The target is the thioredoxin-like protein YdfQ from Bacillaceae.

Target sequence: MREFKQLTSIAMVKNFVQSHSLTFLFISRPDCSVCHGLFPQVQALMSHYPEIKPGHINADQVPETAGEFSVFTVPVLLLFVEGKEYLREARIVHLQLLDEKVGRIYKNVAG

Starting minibinder sequence: QNPFSFYHGGYDFEKLKEYEKGDKYYFLFRARNKKGEIKYFLAIEYYEDDKAKVKKYELKKDN

The two are predicted to dock like this:
Amino acid sequence: MREFKQLTSIAMVKNFVQSHSLTFLFISRPDCSVCHGLFPQVQALMSHYPEIKPGHINADQVPETAGEFSVFTVPVLLLFVEGKEYLREARIVHLQLLDEKVGRIYKNVAG
Amino acid sequence: QNPFSFYHGGYDFEKLKEYEKGDKYYFLFRARNKKGEIKYFLAIEYYEDDKAKVKKYELKKDN
């Protein structure tokens, strides 16, 4: 199970995305019960992708996330390659499909 | 369905509704600035050439 870096400001988020070749963001809010159930499953999934640097954003703590990354609901999952958004999943996340999409991107970048 | 509010570009945005149609997701916002001016925006989330995109459109009144 992967430990996710807690990103607590928009500056920290931008630096995180720009400082690594592969970054993954899990965006949630404290009152999101779907997010609480989904997060540990995403942590387990990220253990298959050691080159991905995973981070977590509390959208209530970092309200700039909505405007910066067009995050208009939660949960939202983003994968960046060289600072560019390549994958976006929102609301209802299908873990098997997420794994397949992440896996294809990962193979092309890390492999 | 929980409303999602945020501040951006001098406006406070409130999500009024969201829905899925086909392979796209739609978000309707009401934006209010400090002067009390109100604008409406539609954001559309979709994939193009396996790349996730979100486009935003201001909804304008007809005369």

None of these binders has been made or tested, so all structures and effects on binding are computed predictions.

## Design 1

Changing the starting binder by Lys15→Arg + Ala43→Ser + Glu45→Arg is predicted to be harmful. Strand 2 keeps its positive charge, while strand 4 gains a hydroxyl and trades an acid for a base. Neither this design nor the start can be placed reliably on the target, so contacts cannot explain the difference. The start remains the current lead.

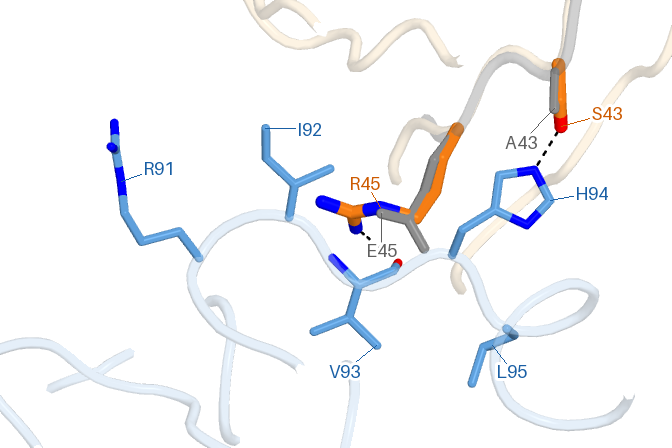
Glu45→Arg and Ala43→Ser near target Arg91 to Leu95, with the old binder overlaid on the new pose, old side chains gray, new ones orange and target residues blue. Only one of the repeated predictions is pictured each time, with dashes for its possible hydrogen bonds; some don't hold up in repeat predictions, and the text doesn't count them.

## Design 2

With Phe4→Leu + Lys15→Thr + Tyr25→Asp, the binder ranks lower than the start. It gives up aromatic rings in the N-terminal loop and on strand 3 and becomes more negative. Its position on the target is still uncertain.

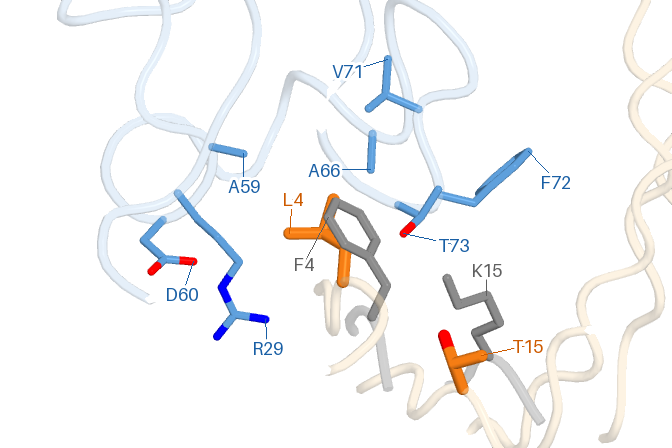
Phe4→Leu and Lys15→Thr, with target residues including Arg29, Phe72 and Thr73.

## Design 3

Phe4→Ser + Glu18→Asp + Phe29→Gln ranks lower than the start. Two binder phenylalanines, in the loop and on strand 3, become polar, and an acid on strand 2 shortens. Losing hydrophobic surface may be the cost, but there is no dependable complex to check this against.

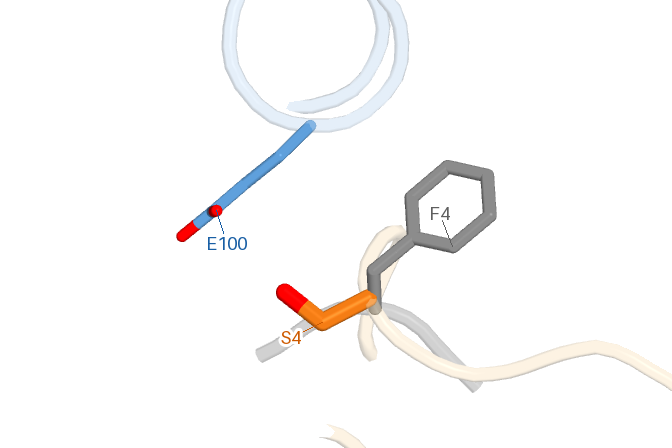
Phe4→Ser near target Glu100, with the two binders overlaid.

## Design 4

The combination Phe29→Ile + Glu45→Thr + Asp50→Phe is predicted to be harmful. Isoleucine and threonine are β-branched and generally suit strands, while the new phenylalanine replaces a loop charge with a ring. Together they leave the binder without a settled docking site.

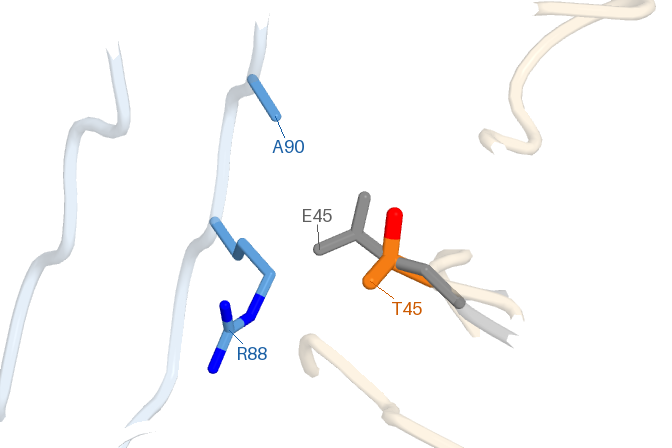
Glu45→Thr beside target Arg88 and Ala90.

## Design 5

Phe4→Tyr + Glu18→Asp + Tyr47→Arg + Lys56→Gly gives a design that ranks lower than the start. Glycine may loosen the binder's strand 5, but the docking is unresolved and no single change can be blamed.

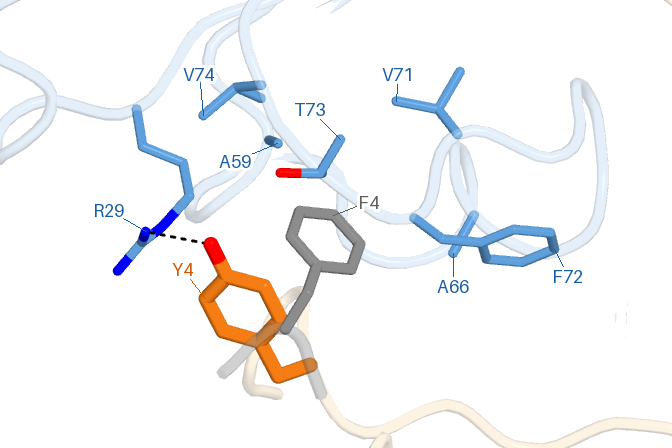
Phe4→Tyr among target residues including Arg29, Ala66 and Phe72.

## Design 6

The pair Glu18→Gln + Val54→His is predicted to be harmful. It removes a charge from strand 2 and replaces a strand-favoring valine on strand 5 with a polar ring. Again, no trustworthy contacts are available to explain the result.

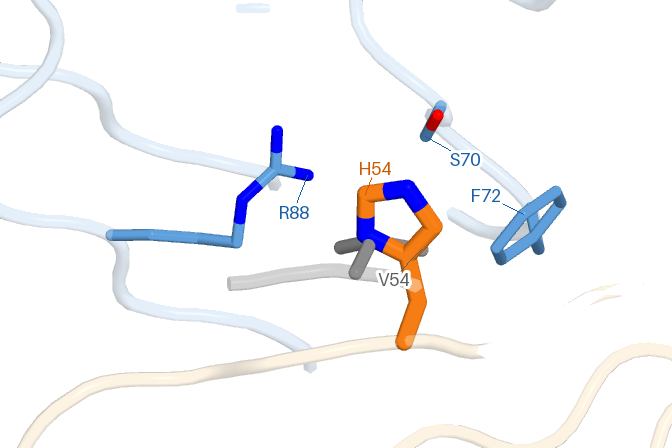
Val54→His beside target Ser70, Phe72 and Arg88.

## Design 7

A binder carrying Phe4→Pro + Glu18→Leu + Phe27→Trp + Lys56→His ranks lower than the start. Proline restricts the loop, leucine and tryptophan add hydrophobic bulk to the sheet, and histidine reduces its positive charge. No well-defined complex emerges, so the cause is unclear.

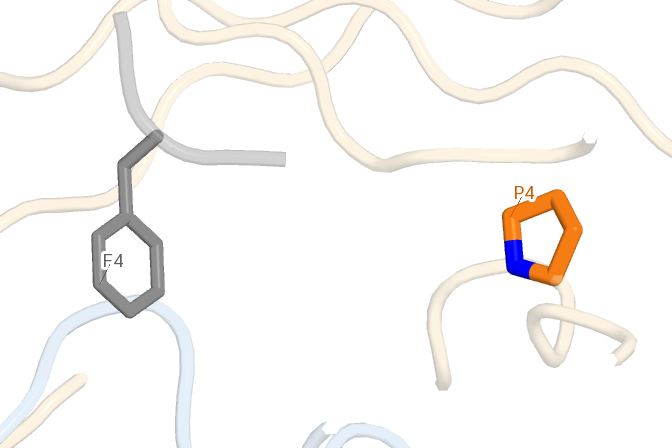
Phe4→Pro in overlaid binders, with no target residue near enough to draw.

## Design 8

Asp49→Gly + Ala52→Leu ranks far higher than the start. The binder now takes a defined position, with Leu52 on strand 5 resting against target Arg88 and Glu89. Although those residues are charged, their carbon stems offer a surface that leucine plausibly reaches better than alanine.

Binder Gly49 has no lasting contact with the target, but it may help its loop turn, so the credit belongs to the pair. Both changes are carried forward in the current lead.

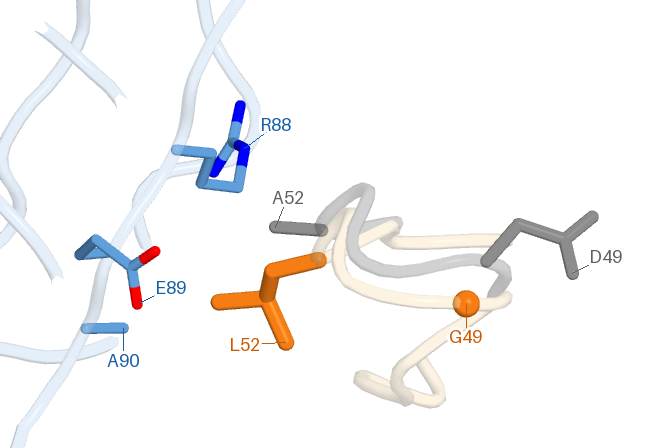
Ala52→Leu and Asp49→Gly in overlaid binders, with target Arg88, Glu89 and Ala90.

## Design 9

Asp50→Trp + Lys56→Ala is predicted to be harmless, ranking about level with the current lead. Binder Asp50 forms a salt bridge with target Arg104. Tryptophan loses it, keeps the packing and backbone hydrogen bond with target Lys101, and adds packing against target Leu87 and Ile105. Alanine at binder position 56 gives up the lysine's contact with target Phe72. Gains and losses may cancel, and neither change is kept.

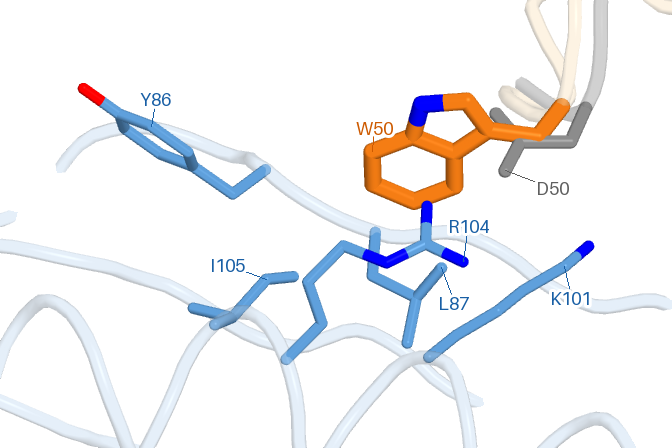
Asp50→Trp with target Tyr86, Leu87, Lys101, Arg104 and Ile105.

## Design 10

Together, Lys15→Met + Tyr47→Arg are predicted to be helpful. Binder Lys15 hydrogen-bonds to the backbone of target Phe72, whereas the nonpolar methionine packs against that residue. At binder position 47, arginine turns a hydrogen bond with target Glu89 into a salt bridge, though it also brings positive charge near target Lys101. Binder Asn2 gains a backbone hydrogen bond to target Arg29.

The new contacts appear to outweigh any repulsion, and this design becomes the current lead.

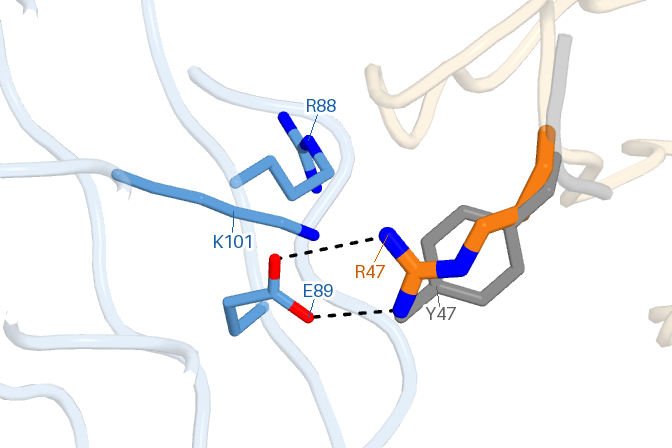
Tyr47→Arg beside target Arg88, Glu89 and Lys101.

## Design 11

Asn2→Gln + Met15→Tyr + Glu45→Tyr + Asp50→Tyr ranks far lower than the current lead. The binder loses the salt bridges from Glu45 to target Arg91 and from Asp50 to target Arg104, along with Met15's packing against target Phe72.

There are gains too. Binder Tyr45 hydrogen-bonds to target Arg88 and the backbone of Ser70 and Phe72, binder Gln2 adds packing against target Arg29, and binder Glu18 pairs with target Arg91. These apparently do not compensate, a reminder that new contacts alone do not make a better design.

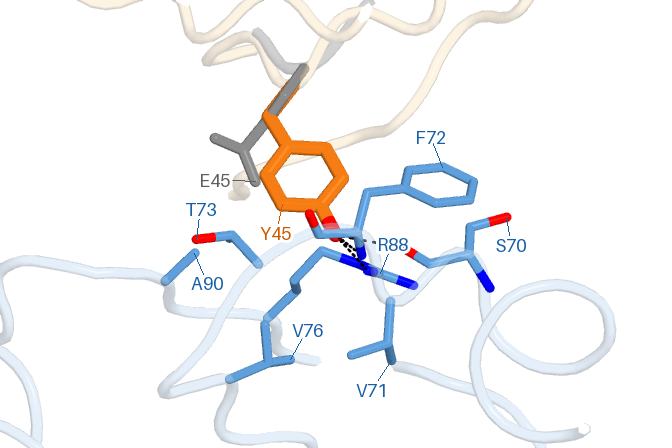
Glu45→Tyr among target residues including Ser70, Phe72, Arg88 and Ala90.

## Design 12

The set Phe4→Leu + Ser5→Glu + Glu37→Lys is predicted to be very harmful. Binder Phe4 lies against target Arg29, Phe72 and Thr73, while the leucine here only grazes target Gly67. Binder Phe6 and Asn2 also lose their contacts, as binder His8 gains a hydrogen bond to target Glu68 and binder Phe13 meets target Ala66 and Phe72.

This edge of the binder seems to shift. Its positions 5 and 37 make no stable target contact before or after, and the change responsible is not isolated.

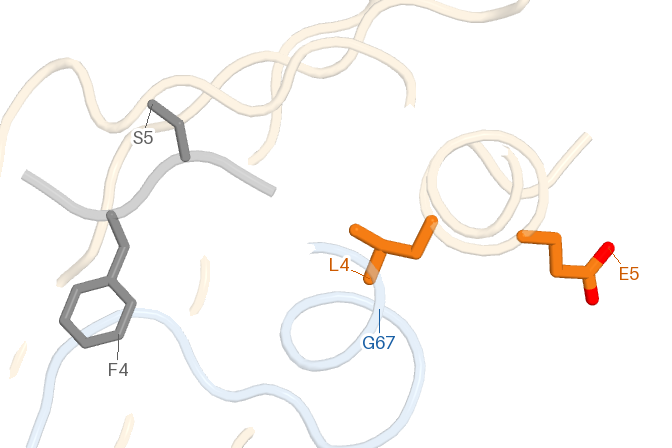
Phe4→Leu and Ser5→Glu in overlaid binders, with target Gly67.

## Design 13

With Phe4→Ser + Tyr25→Glu + Arg47→His + Val54→Tyr, the design ranks far lower, and its placement becomes unreliable. All four binder positions touch the target in the current lead: Phe4 and Val54 both meet target Phe72, Tyr25 lies along target Arg91, and Arg47 pairs with target Glu89. Removing two rings and a charge while enlarging the valine probably disturbs too much at once.

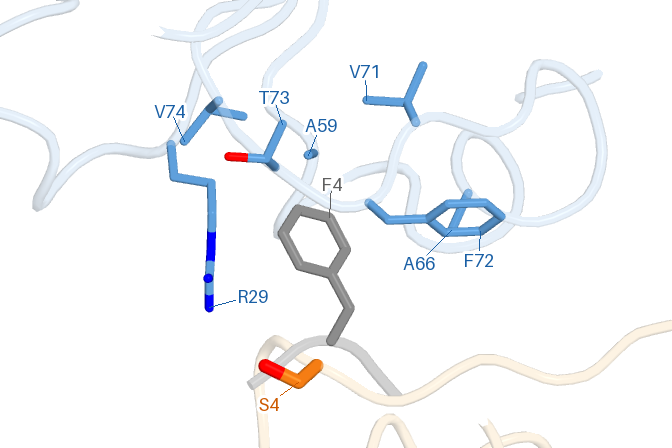
Phe4→Ser overlaid on the earlier pose, near target Arg29, Phe72 and Thr73.

## Design 14

Phe4→Leu + Glu14→Ile + Tyr19→Phe ranks higher and becomes the current lead. This time binder Leu4 stays against target Phe72, though it lacks the ring's contacts with target Arg29 and Thr73. Binder Asp50 gains packing against target Lys101, while hydrogen bonds from binder Asn2 to target Arg29 and binder Lys56 to target Ser70 disappear.

Binder positions 14 and 19 do not engage the target, so contacts do not readily explain the gain. It does suggest that leucine alone does not account for design 12.

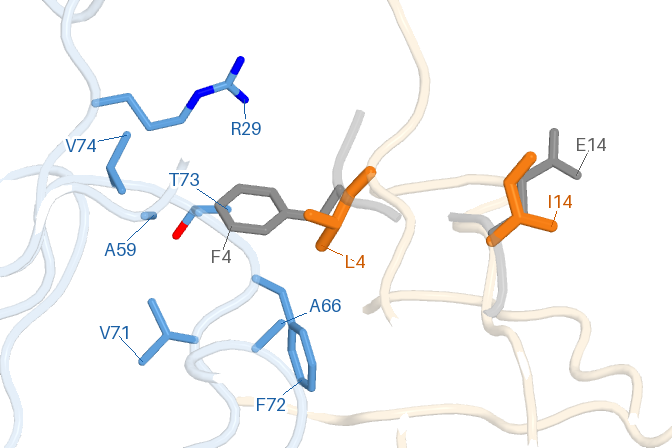
Phe4→Leu and Glu14→Ile, with target residues including Arg29, Phe72 and Thr73.

## Design 15

His8→Leu + Val54→Thr is predicted to be strongly harmful. Binder His8 sits against target Gly67 and Glu68, and leucine holds neither contact. Binder Val54 fits against target Ser70 and Arg88, whereas threonine only brushes target Ser70 and Phe72. Threonine is close to valine in shape, so its polarity may matter, but losing the histidine could equally explain the drop.

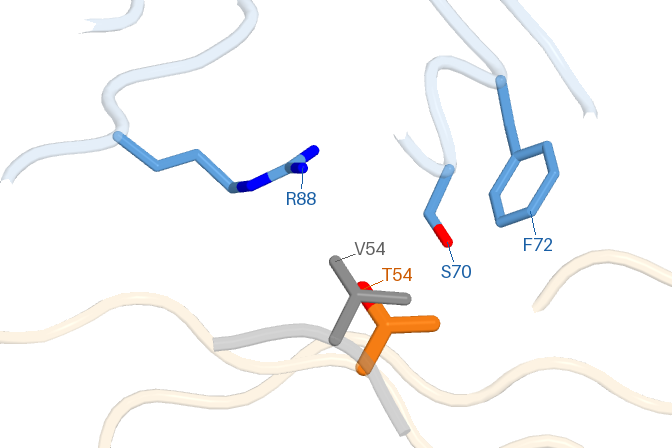
Val54→Thr beside target Ser70, Phe72 and Arg88.

## Design 16

The design with Leu4→Phe + Met15→Lys + Tyr25→Arg + Arg47→Tyr ranks far lower than the current lead. Three changes restore starting residues. Binder Lys15 regains its hydrogen bond to the backbone of target Phe72, but binder Phe4 only skims target Arg29, and binder Tyr47 forfeits the salt bridge to target Glu89. The new Arg25 still lies against target Arg91, now setting like charges together. Poorer charge matching is a plausible cause.

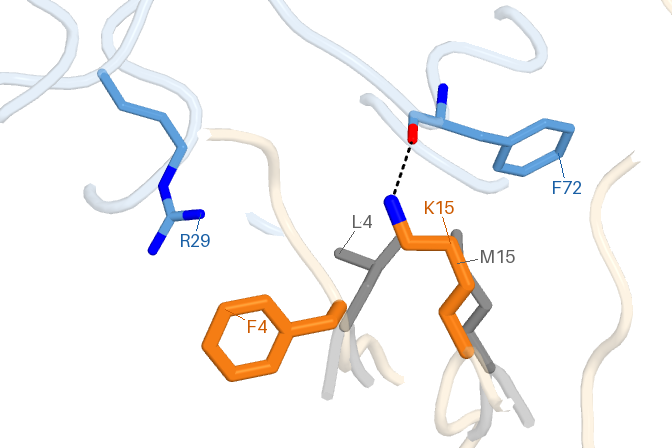
Leu4→Phe and Met15→Lys with target Arg29 and Phe72.

## Design 17

Tyr25→Phe + Phe27→Leu + Val54→Leu is predicted to be very harmful, leaving no dependable docking. In the current lead, these binder residues respectively cover target Arg91, Phe72 with Thr73, and Ser70 with Arg88. Every replacement is hydrophobic, which suggests that shape, or perhaps the tyrosine hydroxyl, matters beyond simply being nonpolar.

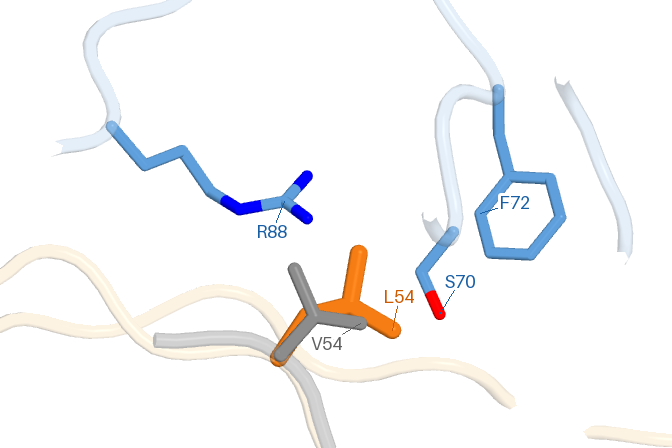
Val54→Leu near target Ser70, Phe72 and Arg88.

## Design 18

After Phe27→Met + Ala43→Leu + Lys56→Ser, the binder ranks far lower and has no clear position on the target. In the current lead, binder Phe27 and Ala43 both press against target Phe72, which binder Lys56 touches only lightly. Methionine may be a poor substitute for a flat ring, and leucine may crowd the space that alanine leaves for the target's side chain.

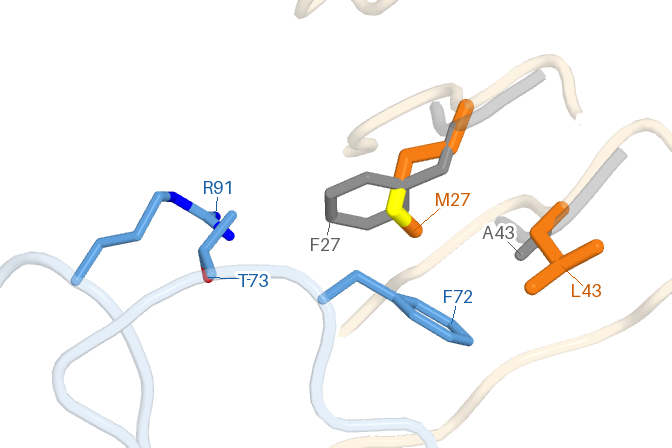
Phe27→Met and Ala43→Leu overlaid on the earlier pose, with target Phe72, Thr73 and Arg91.

## Design 19

Ser5→Glu + Tyr11→Leu + Asp12→His + Glu48→Asp is predicted to be helpful, and all four changes are kept. None of these strand positions has a persistent target contact before or after, so any benefit is presumably indirect, perhaps through the binder's own sheet. Two of design 12's changes have now appeared in improved designs. That casts suspicion on Glu37→Lys, although the surrounding sequences differ.

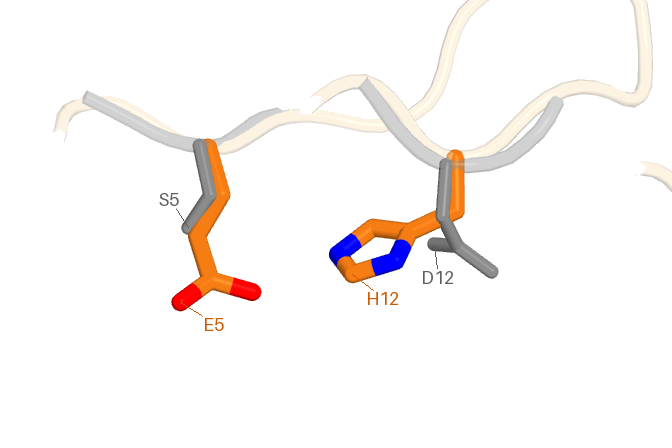
Ser5→Glu and Asp12→His, with no target residue near enough to draw.

## The resulting binder

Design 19 is the best overall, combining the changes from designs 8, 10, 14 and 19. It ranks far higher than the start and has a confidently predicted interface.

Final sequence: QNPLEFYHGGLHFIMLKEFEKGDKYYFLFRARNKKGEIKYFLAIEYRDGDKLKVKKYELKKDN

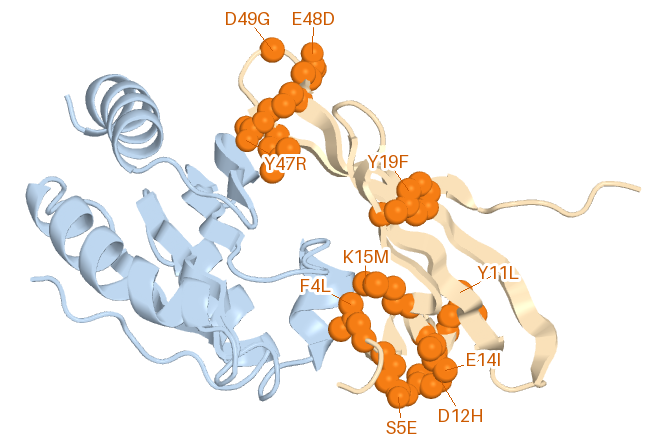
The final complex, with the target pale blue, the binder pale orange and side chains that differ from the start as orange spheres.

## What YdfQ wants from a binder

The predictions favor a hydrophobic cradle around target Phe72, built from binder Leu4, Phe6, Met15, Phe27, Phe29 and Ala43. It combines aromatic rings with aliphatic side chains at 4 and 15 and a small one at 43. Alongside it, binder Phe6 and His8 cover the helical stretch from target Ala66 to Glu68.

They also favor packing against the target's charged side chains: binder Leu52 on target Arg88 and Glu89, a compact Val54 on target Ser70 and Arg88, and an aromatic Tyr25 on target Arg91. Complementary charges complete the site, with binder acids at 45 and 50 facing target Arg91 and Arg104, and binder Arg47 facing target Glu89. Binder position 50 has some latitude, since tryptophan is tolerated there alongside Lys56→Ala.

The predictions argue against placing positive charge beside target Arg91, removing both bridging acids, or replacing binder His8, Tyr25, Phe27, Ala43 or Val54, even where a substitution looks conservative. Because every design combines several changes, these preferences describe a favored arrangement more firmly than they describe any one residue.